# Tuning an antibody Fv against an H-NS family protein

The target, an H-NS histone family protein from Comamonadaceae (possibly a single domain of it): MAKELTLAELQAQIEELQNKAQAIIQAEKAGVIEGMKAQILQYGITASELGFKTSEAAKSAKASGAGKTATVPMYKNKDNEGETWHGGKGRLPLWLQAILKEIQKTKPEAGNPELKQWLDENGYKI

The starting Fv: VH: EVQLQQSGAELVKPGASVKLSCTASGFDITFWGMHWVKQRPEQGLEWIGRIIARHDDTKYDPKFQGKATITADTSSNAAYLQLSSLTSEDTAVYFCARAFMGFPYWGQGTLVTVSS VL: DIVLTQSPASLAVSLGQRATISCRASESLLYDDYDRLHWYQQKPGQPPKLLIYRASTLESGIPTRFSGSGSRTDFTLTINPVEADDVATYYCQQSKTLPYAFGGGTKLEIK

The two are predicted to dock like this:
Amino acid sequence: MAKELTLAELQAQIEELQNKAQAIIQAEKAGVIEGMKAQILQYGITASELGFKTSEAAKSAKASGAGKTATVPMYKNKDNEGETWHGGKGRLPLWLQAILKEIQKTKPEAGNPELKQWLDENGYKI
Amino acid sequence: EVQLQQSGAELVKPGASVKLSCTASGFDITFWGMHWVKQRPEQGLEWIGRIIARHDDTKYDPKFQGKATITADTSSNAAYLQLSSLTSEDTAVYFCARAFMGFPYWGQGTLVTVSS
Amino acid sequence: DIVLTQSPASLAVSLGQRATISCRASESLLYDDYDRLHWYQQKPGQPPKLLIYRASTLESGIPTRFSGSGSRTDFTLTINPVEADDVATYYCQQSKTLPYAFGGGTKLEIK
């Protein structure tokens, strides 16, 4: 009655169930997204009300001195207000990678300091 | 490969206006700030102003407010400097330059001579 | 507005010797860990040529006998050794704050 599975058999079952769960999530995700879009439109819900970061919401949220849970953006894409950057280390957002690539045509060694200078000179600093 | 080609020399009368051109090749003026610099005969360099063409954003040294107007035409990849109400003090060579980490690229200069 | 004061106004140096040109700013040019001070060479009938940007970084194609030093308000362009081709006027320029400004220039001659 109680069959004892080997460790390998148990690991294989766990992996299979995880794969099945992920497939179900993907199959249902489209319907969930459409439902959310409909409610967002119906009630006029904004991205900031859902907790997505904007430059205005990030500034307001930061007055409280919250610990390490909030990053205040230093730069905003003037051509797409949803795209911001904190100016720190880490992976560059795609919109900044494109700008840095263009800078590197002139200065192949350019990195974040040169990108920040370009952003400052072109009025992208918040 | 980057080049800034400026318009030819100008001889103009006091009180007139003149419009100088600076045509860029090898880069897009919507990505790089375009600056103008004045040099009177046997004198130093004076920064006039610059345009950020992608946002039509101009800034001027206060000394040139009302004297200089900087514009850009992105379809021709060119920047322009218009000087109004010309006087003998406006007799100079005018350079355009592309910014970033100083001015690594300059036009050849346009001589404007104001003479009665 | 930031004022840049160059000294001397003119300088005569023997071939093979060292030339030193000073630029002093009315306020610190340090911004985001870099001094926004640049050096140019200009020969008669030519546009200025960028030599050094951000106080000490040599522009591509410029001979290593040109060097820049200093920080904040006090900057130096050094030419060592001076060659005949270095006869020119030299300018410093700040790009920290609009309006940008140039120094008054230093004319280098061979004696």
């Amino acid at each position: 009655m109680a069959k004892e599975l080997t460790l390998a058999e148990l690991q294989a079952q766990i992996e299979e169930l995880q794969n099945k769960a992920q497939a179900i999530i993907q199959a249902e995700k489209a319907g969930v997204i459409e439902g959310m879009k409909a409610q967002i439109l119906q009630y006029g819900i904004t991205a900031s009300e859902l907790g997505f970061k904007t430059s205005e919401a990030a500034k307001s949220a930061k007055a409280s001195g919250a610990g390490k849970t909030a990053t205040v953006p230093m730069y905003k894409n003037k051509d797409n207000e949803g795209e911001t950057w904190h100016g720190g280390k880490g992976r560059l957002p795609l919109w900044l990678q494109a700008i840095l690539k263009e800078i590197q045509k002139t200065k192949p060694e350019a990195g974040n300091p040169e990108l920040k200078q370009w952003l400052d000179e072109n009025g992208y600093k918040i | 490969e980057v080049q800034l080609q400026q318009s030819g020399a100008e001889l103009v009368k006091p009180g007139a206006s003149v419009k100088l051109s600076c045509t860029a090749s090898g880069f897009d003026i919507t990505f790089w700030g375009m600056h103008w610099v004045k040099q009177r005969p046997e004198q130093g360099l004076e920064w006039i102003g610059r345009i950020i063409a992608r946002h039509d954003d101009t800034k001027y040294d206060p000394k040139f407010q009302g004297k200089a107007t900087i514009t850009a035409d992105t379809s021709s990849n060119a920047a322009y400097l218009q000087l109004s109400s010309l006087t003998s003090e406006d007799t100079a060579v005018y350079f355009c330059a592309r910014a970033f980490m100083g001015f690594p690229y300059w036009g050849q200069g346009t001589l404007v001579t104001v003479s009665s | 507005d930031i004022v840049l004061t160059q000294s001397p106004a003119s300088l005569a140096v023997s071939l093979g010797q060292r030339a030193t040109i000073s630029c002093r700013a009315s306020e610190s040019l340090l911004y985001d860990d870099y001094d926004r001070l640049h050096w140019y060479q200009q020969k008669p009938g030519q546009p200025p040529k960028l030599l050094i940007y951000r106080a000490s970084t040599l522009e591509s194609g410029i001979p290593t006998r040109f060097s820049g030093s200093g920080s904040r308000t006090d900057f130096t362009l050094t030419i060592n050794p001076v060659e005949a081709d270095d006869v020119a006027t030299y300018y410093c320029q700040q790009s920290k704050t609009l309006p940008y400004a140039f120094g008054g220039g230093t004319k280098l001659e061979i004696k």

The site is a largely helical surface running from Ile99 to Tyr124, with Lys78 and Asp79 alongside on a loop. Nonpolar Ile99, Ile103 and Trp118 lie among charged and polar residues such as Lys107, Glu114, Gln117 and Asp120.

Antibody residues carry H: or L: for the heavy or light chain, numbered sequentially along each, and target residues have no prefix. All structures here are models, and the effects on binding are predicted from them rather than measured. Each round is compared with the parent sequence, the best design up to that point.

## The heavy-chain loops around Trp118

Round 1 introduces H:Trp32Tyr and H:Ile52Tyr, which together are expected to enhance affinity. In CDR-H1, the smaller ring at H:32 keeps Trp118 but gives up Ile103 and Thr106. In CDR-H2, isoleucine reached only Asn122, whereas tyrosine also lies against Tyr124 and hydrogen-bonds to it. That extra reach plausibly outweighs the losses, which include a close approach of like charges between L:Asp32 and Asp120. Both substitutions enter the parent sequence.

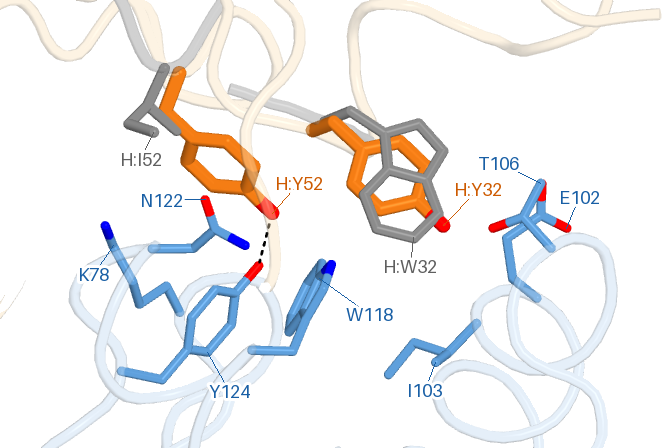
H:Trp32Tyr and H:Ile52Tyr near Ile103, Trp118, Asn122 and Tyr124, with old side chains gray, new ones orange and target residues blue. Here and below, any dashes link polar atoms that lie close in one sampled model; the text follows the consensus of the predictions, so the two can differ.

Round 2 combines H:Tyr32Ile, H:Met101Arg and L:Tyr34Met, and is predicted to destabilize the complex severely. The variant has no reliable placement on the target, so only the old contacts guide us. The tyrosines rested against Trp118 and Pro113, and H:Met101 in CDR-H3 lay along Lys107 and Glu114. Arginine might suit the glutamate but repel the lysine.

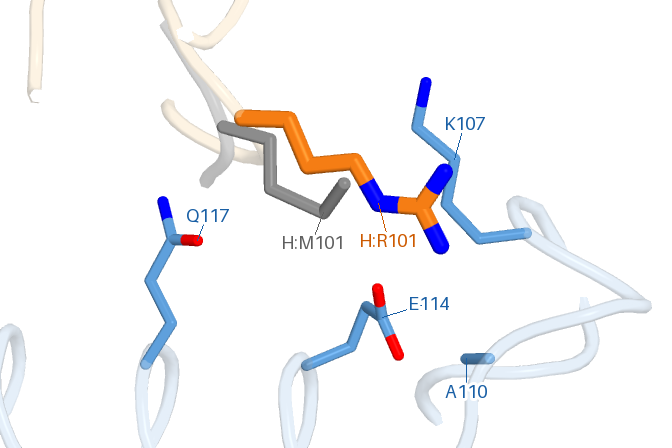
H:Met101Arg near Lys107 and Glu114, with the variant overlaid on the parent's pose.

In round 3, H:Arg98Pro with H:Phe100Ile is expected to reduce affinity sharply. Again the binding mode is uncertain. H:Arg98 only grazed Thr106, but H:Phe100 nestled among Ile103, Glu114, Gln117 and Trp118. A branched isoleucine may fill that space poorly, and proline could distort CDR-H3.

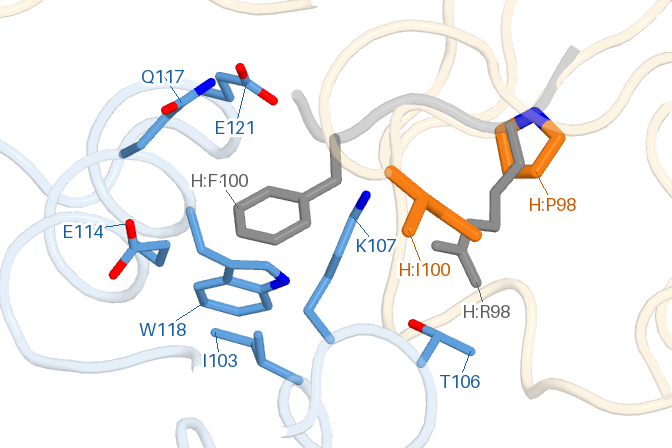
H:Phe100Ile and H:Arg98Pro near Ile103, Thr106 and Trp118, superimposed on the parent's pose.

## CDR-H3 and the neighboring light chain

Round 4 brings H:Met101Leu and L:Tyr31Arg, a pair predicted to boost binding. Leucine keeps methionine's contacts with Lys107 and Glu114 using a less flexible side chain. In CDR-L1, tyrosine lay against Asp120 and hydrogen-bonded to Lys125, while arginine forms a salt bridge with Asp120. Framework residue L:Tyr53 also settles against Lys107. Either substitution could be responsible, and both are carried forward.

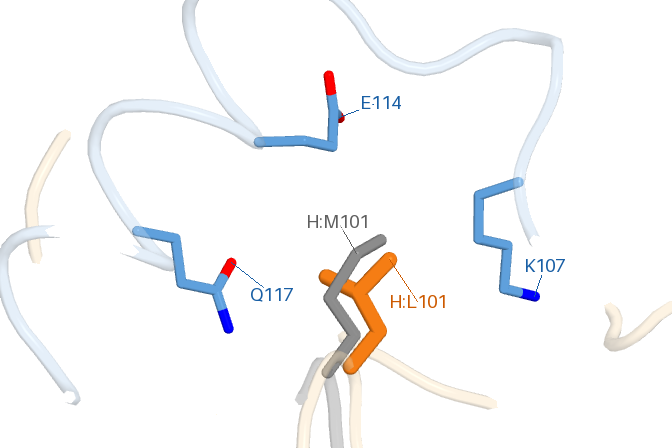
H:Met101Leu beside Lys107, Glu114 and Gln117.

For round 5, the set H:Arg54His, H:Phe100Met and H:Leu101Lys is predicted to diminish binding greatly. No dependable model of the complex emerges. The set removes the arginine that by now pairs with Asp79, takes away the ring beside Trp118, and puts a positive charge where leucine met Lys107. Any of these could matter.

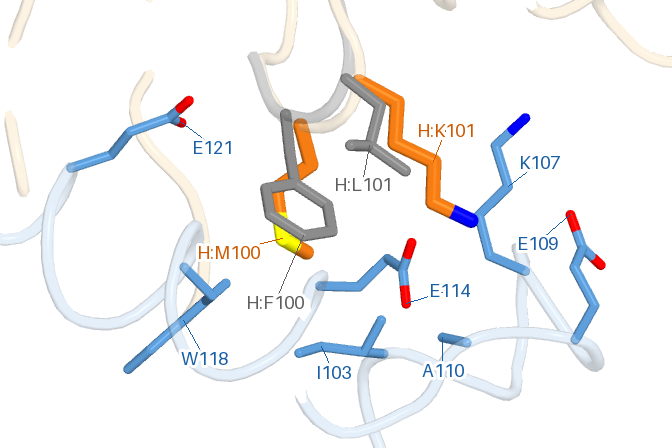
H:Phe100Met and H:Leu101Lys near Ile103, Lys107, Glu114 and Trp118, overlaid on the parent's pose.

Round 6 makes H:Asp28Ser, H:Gly33Ala and L:Arg36Phe, and is predicted to stabilize the complex. Neither residue at H:28 holds a lasting contact, and H:33 just brushes Asn122 before and after. At L:36, phenylalanine still lies against Gln117 but cannot make arginine's hydrogen bond. Elsewhere H:Tyr52 gains Trp118, while L:Arg31 loses its salt bridge. Better packing may contribute, though the contacts offer no clear explanation. All three join the parent sequence.

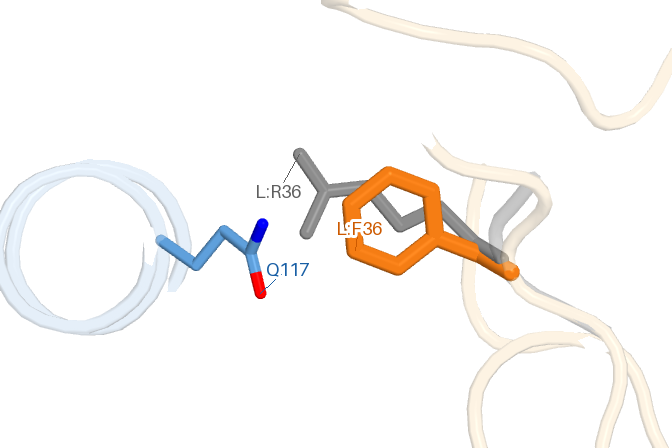
L:Arg36Phe next to Gln117.

## CDR-H2 and CDR-L2

Round 7 pairs H:Arg54Asn with L:Arg54Tyr and is expected to reduce affinity substantially. Both arginines formed salt bridges, the heavy-chain one with Asp79 and the light-chain one with Glu114. Asparagine finds no steady partner, and tyrosine keeps only Gln117. H:Tyr52 also loses Trp118 and Tyr124, and new contacts at Thr106 and Glu121 apparently do not compensate.

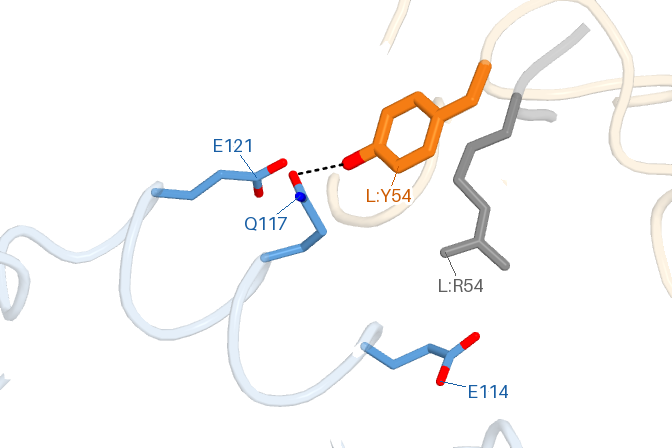
L:Arg54Tyr beside Glu114, Gln117 and Glu121.

With H:Ala33Ser, H:Tyr52Asn and H:Arg54Val, round 8 is predicted to diminish binding. Serine skims Asn122 as alanine did. Asparagine hydrogen-bonds to Asn122 but seems too short to span Trp118 and Tyr124. Valine cannot pair with Asp79, and neighboring H:His55 loses its hydrogen bond to that residue too.

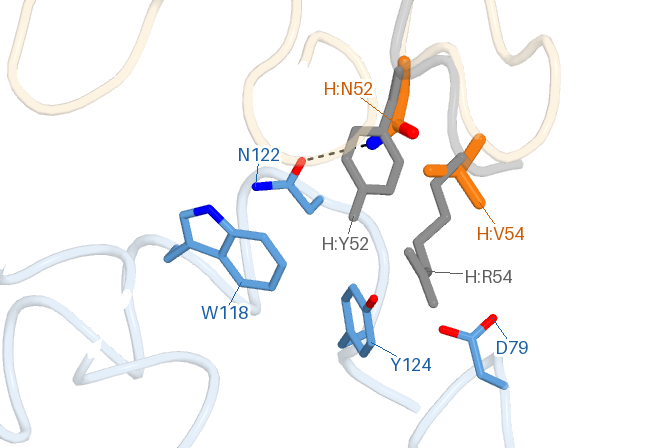
H:Tyr52Asn and H:Arg54Val near Asp79, Trp118, Asn122 and Tyr124.

Round 9 tries H:Tyr52Ile, H:Arg54Gly and L:Ser95Asp, a combination predicted to destabilize the complex. Isoleucine, restored at H:52, makes only glancing contact with Glu121 and Asn122, and both links to Asp79 disappear again. In CDR-L3, a serine with no regular partner becomes an acid close to Glu121, probably adding repulsion.

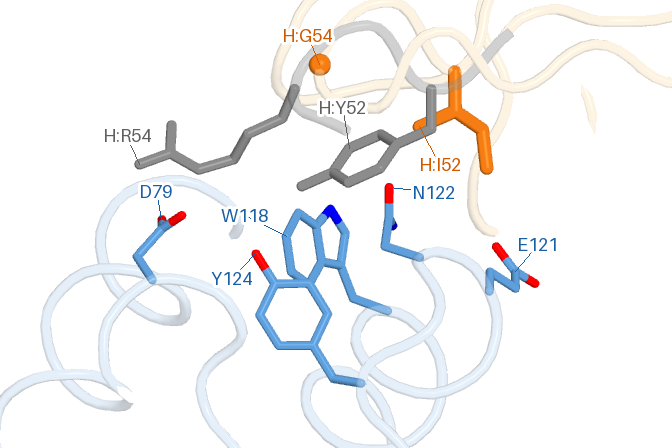
H:Tyr52Ile and H:Arg54Gly near Asp79, Trp118, Asn122 and Tyr124.

## The surface from Ile99 to Trp118

The substitutions of round 10, H:Arg98His, H:Leu101Asn and L:Tyr34Leu, are expected to reduce affinity markedly. Histidine loses the faint contact with Thr106, and L:Leu34 still meets Pro113. Asparagine abandons Lys107 and only brushes Glu114 and Gln117, suggesting that H:101 suits a nonpolar group against the lysine's hydrocarbon stem. The whole Fv shifts, however, which complicates the reading: salt bridges form to Lys78 and Asp120, while H:Phe100 trades Gln117 for Lys107.

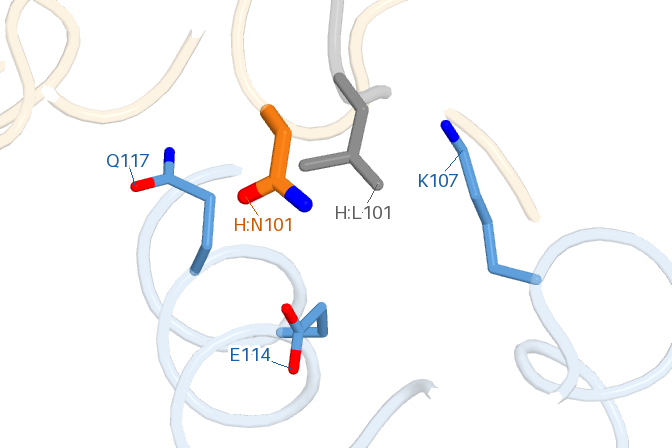
H:Leu101Asn near Lys107, Glu114 and Gln117.

Round 11, H:Arg54Tyr plus H:Phe100Leu, is predicted to diminish binding steeply. Tyrosine touches Leu41 and Asp79, but offers the aspartate a neutral hydrogen bond in place of a salt bridge. Leucine keeps Ile103, Gln117 and Trp118 yet falls short of Glu114. L:Arg54 also loses its packing against Glu114 and its hydrogen bond to Gln117, so the ring may support its neighbors.

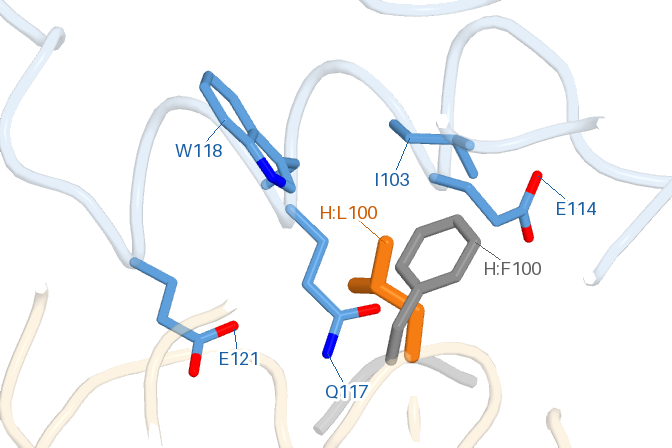
H:Phe100Leu among Ile103, Glu114, Gln117 and Trp118, with the parent overlaid on the new pose.

In round 12, H:Phe31Trp accompanies H:Phe100Leu, and the pair is expected to reduce affinity. H:Phe31 fitted against Ile99, Glu102, Ile103 and Trp118. Tryptophan preserves the backbone hydrogen bond to Trp118 but packs only against Ile99 and Glu102, perhaps because it is too bulky to sit as deeply. Leucine again misses Glu114, and new hydrogen bonds to Glu102, Thr106 and Glu121 do not appear to make up the difference.

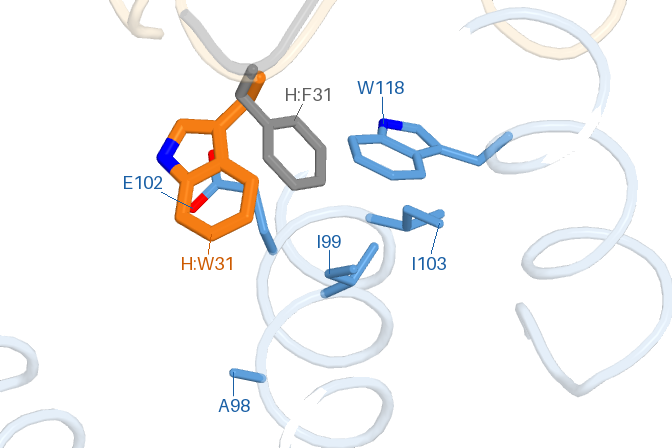
H:Phe31Trp beside Ile99, Glu102, Ile103 and Trp118.

## Lys107, Glu114 and the Asn122 edge

Round 13 installs L:Arg54Ile and L:Glu59Ile, which are predicted to destabilize the complex considerably. The original CDR-L2 residues matched the target charge for charge, arginine with Glu114 and glutamate with Lys107. Neither isoleucine keeps hold of the target, and the hydrogen bond to Gln117 goes as well. Those losses probably outweigh the polar contacts gained elsewhere, including the restored L:Arg31 salt bridge.

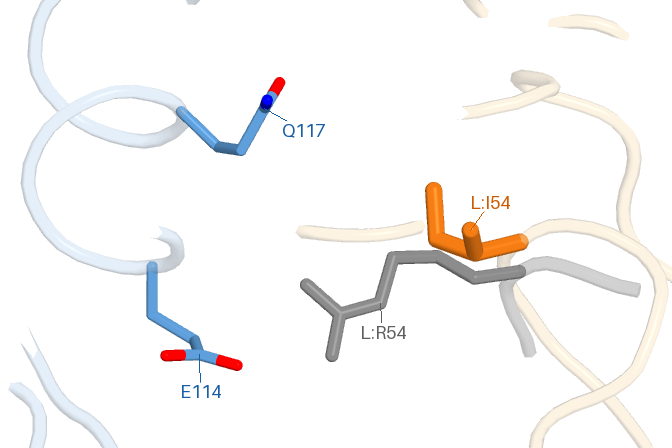
L:Arg54Ile near Glu114 and Gln117.

Round 14 combines H:Tyr52His, L:Tyr34Phe and L:Glu59Arg, and is predicted to diminish binding strongly. Histidine hydrogen-bonds to Asn122 and the Glu121 backbone but gives up Trp118 and Tyr124, and H:His55 loses Tyr124 too. Phenylalanine retains Pro113. Reversing the charge at L:59 removes the Lys107 salt bridge, a likely part of the cost.

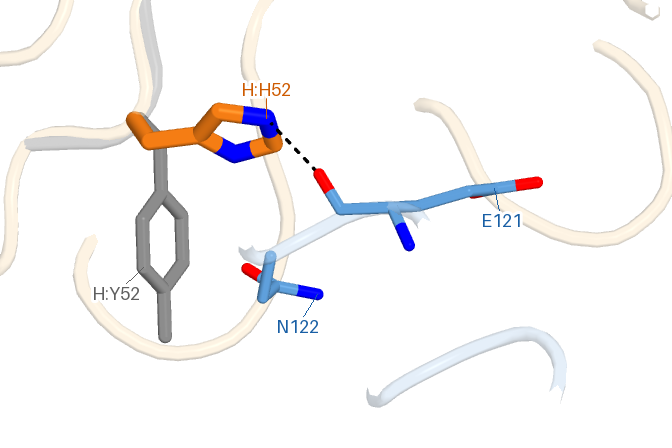
H:Tyr52His near Glu121 and Asn122, with the parent superimposed on the new pose.

## What the site favors

The best design is the one from round 6: VH: EVQLQQSGAELVKPGASVKLSCTASGFSITFYAMHWVKQRPEQGLEWIGRIYARHDDTKYDPKFQGKATITADTSSNAAYLQLSSLTSEDTAVYFCARAFLGFPYWGQGTLVTVSS VL: DIVLTQSPASLAVSLGQRATISCRASESLLRDDYDFLHWYQQKPGQPPKLLIYRASTLESGIPTRFSGSGSRTDFTLTINPVEADDVATYYCQQSKTLPYAFGGGTKLEIK

It carries H:Asp28Ser, H:Trp32Tyr, H:Gly33Ala, H:Ile52Tyr, H:Met101Leu, L:Tyr31Arg and L:Arg36Phe. Its interface is modelled with confidence, and it is expected to bind far better than the starting Fv.

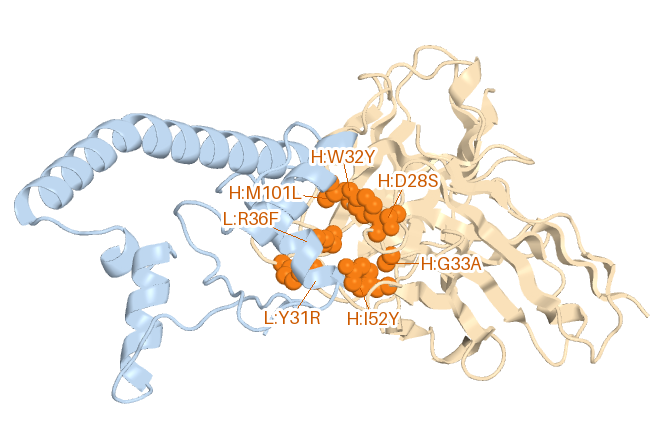
The whole final complex, with the target pale blue, the Fv pale orange and side chains that differ from the start as orange spheres.

Because substitutions always came in groups, the preferences at single positions are inferences. The predictions favor aromatic residues around Trp118: phenylalanine at H:31 and H:100, both also covering Ile103, tyrosine at H:32, and a tyrosine at H:52 that reaches Tyr124. Leucine suits H:101 beside Lys107, and phenylalanine is accommodated at L:36 against Gln117.

Around that core they favor complementary charges, with H:Arg54 facing Asp79, L:Arg54 facing Glu114 and L:Glu59 facing Lys107. They argue against neutralizing or reversing those charges, shrinking H:52 or H:100, enlarging H:31, making H:101 polar or positive, and placing an acid near Glu121.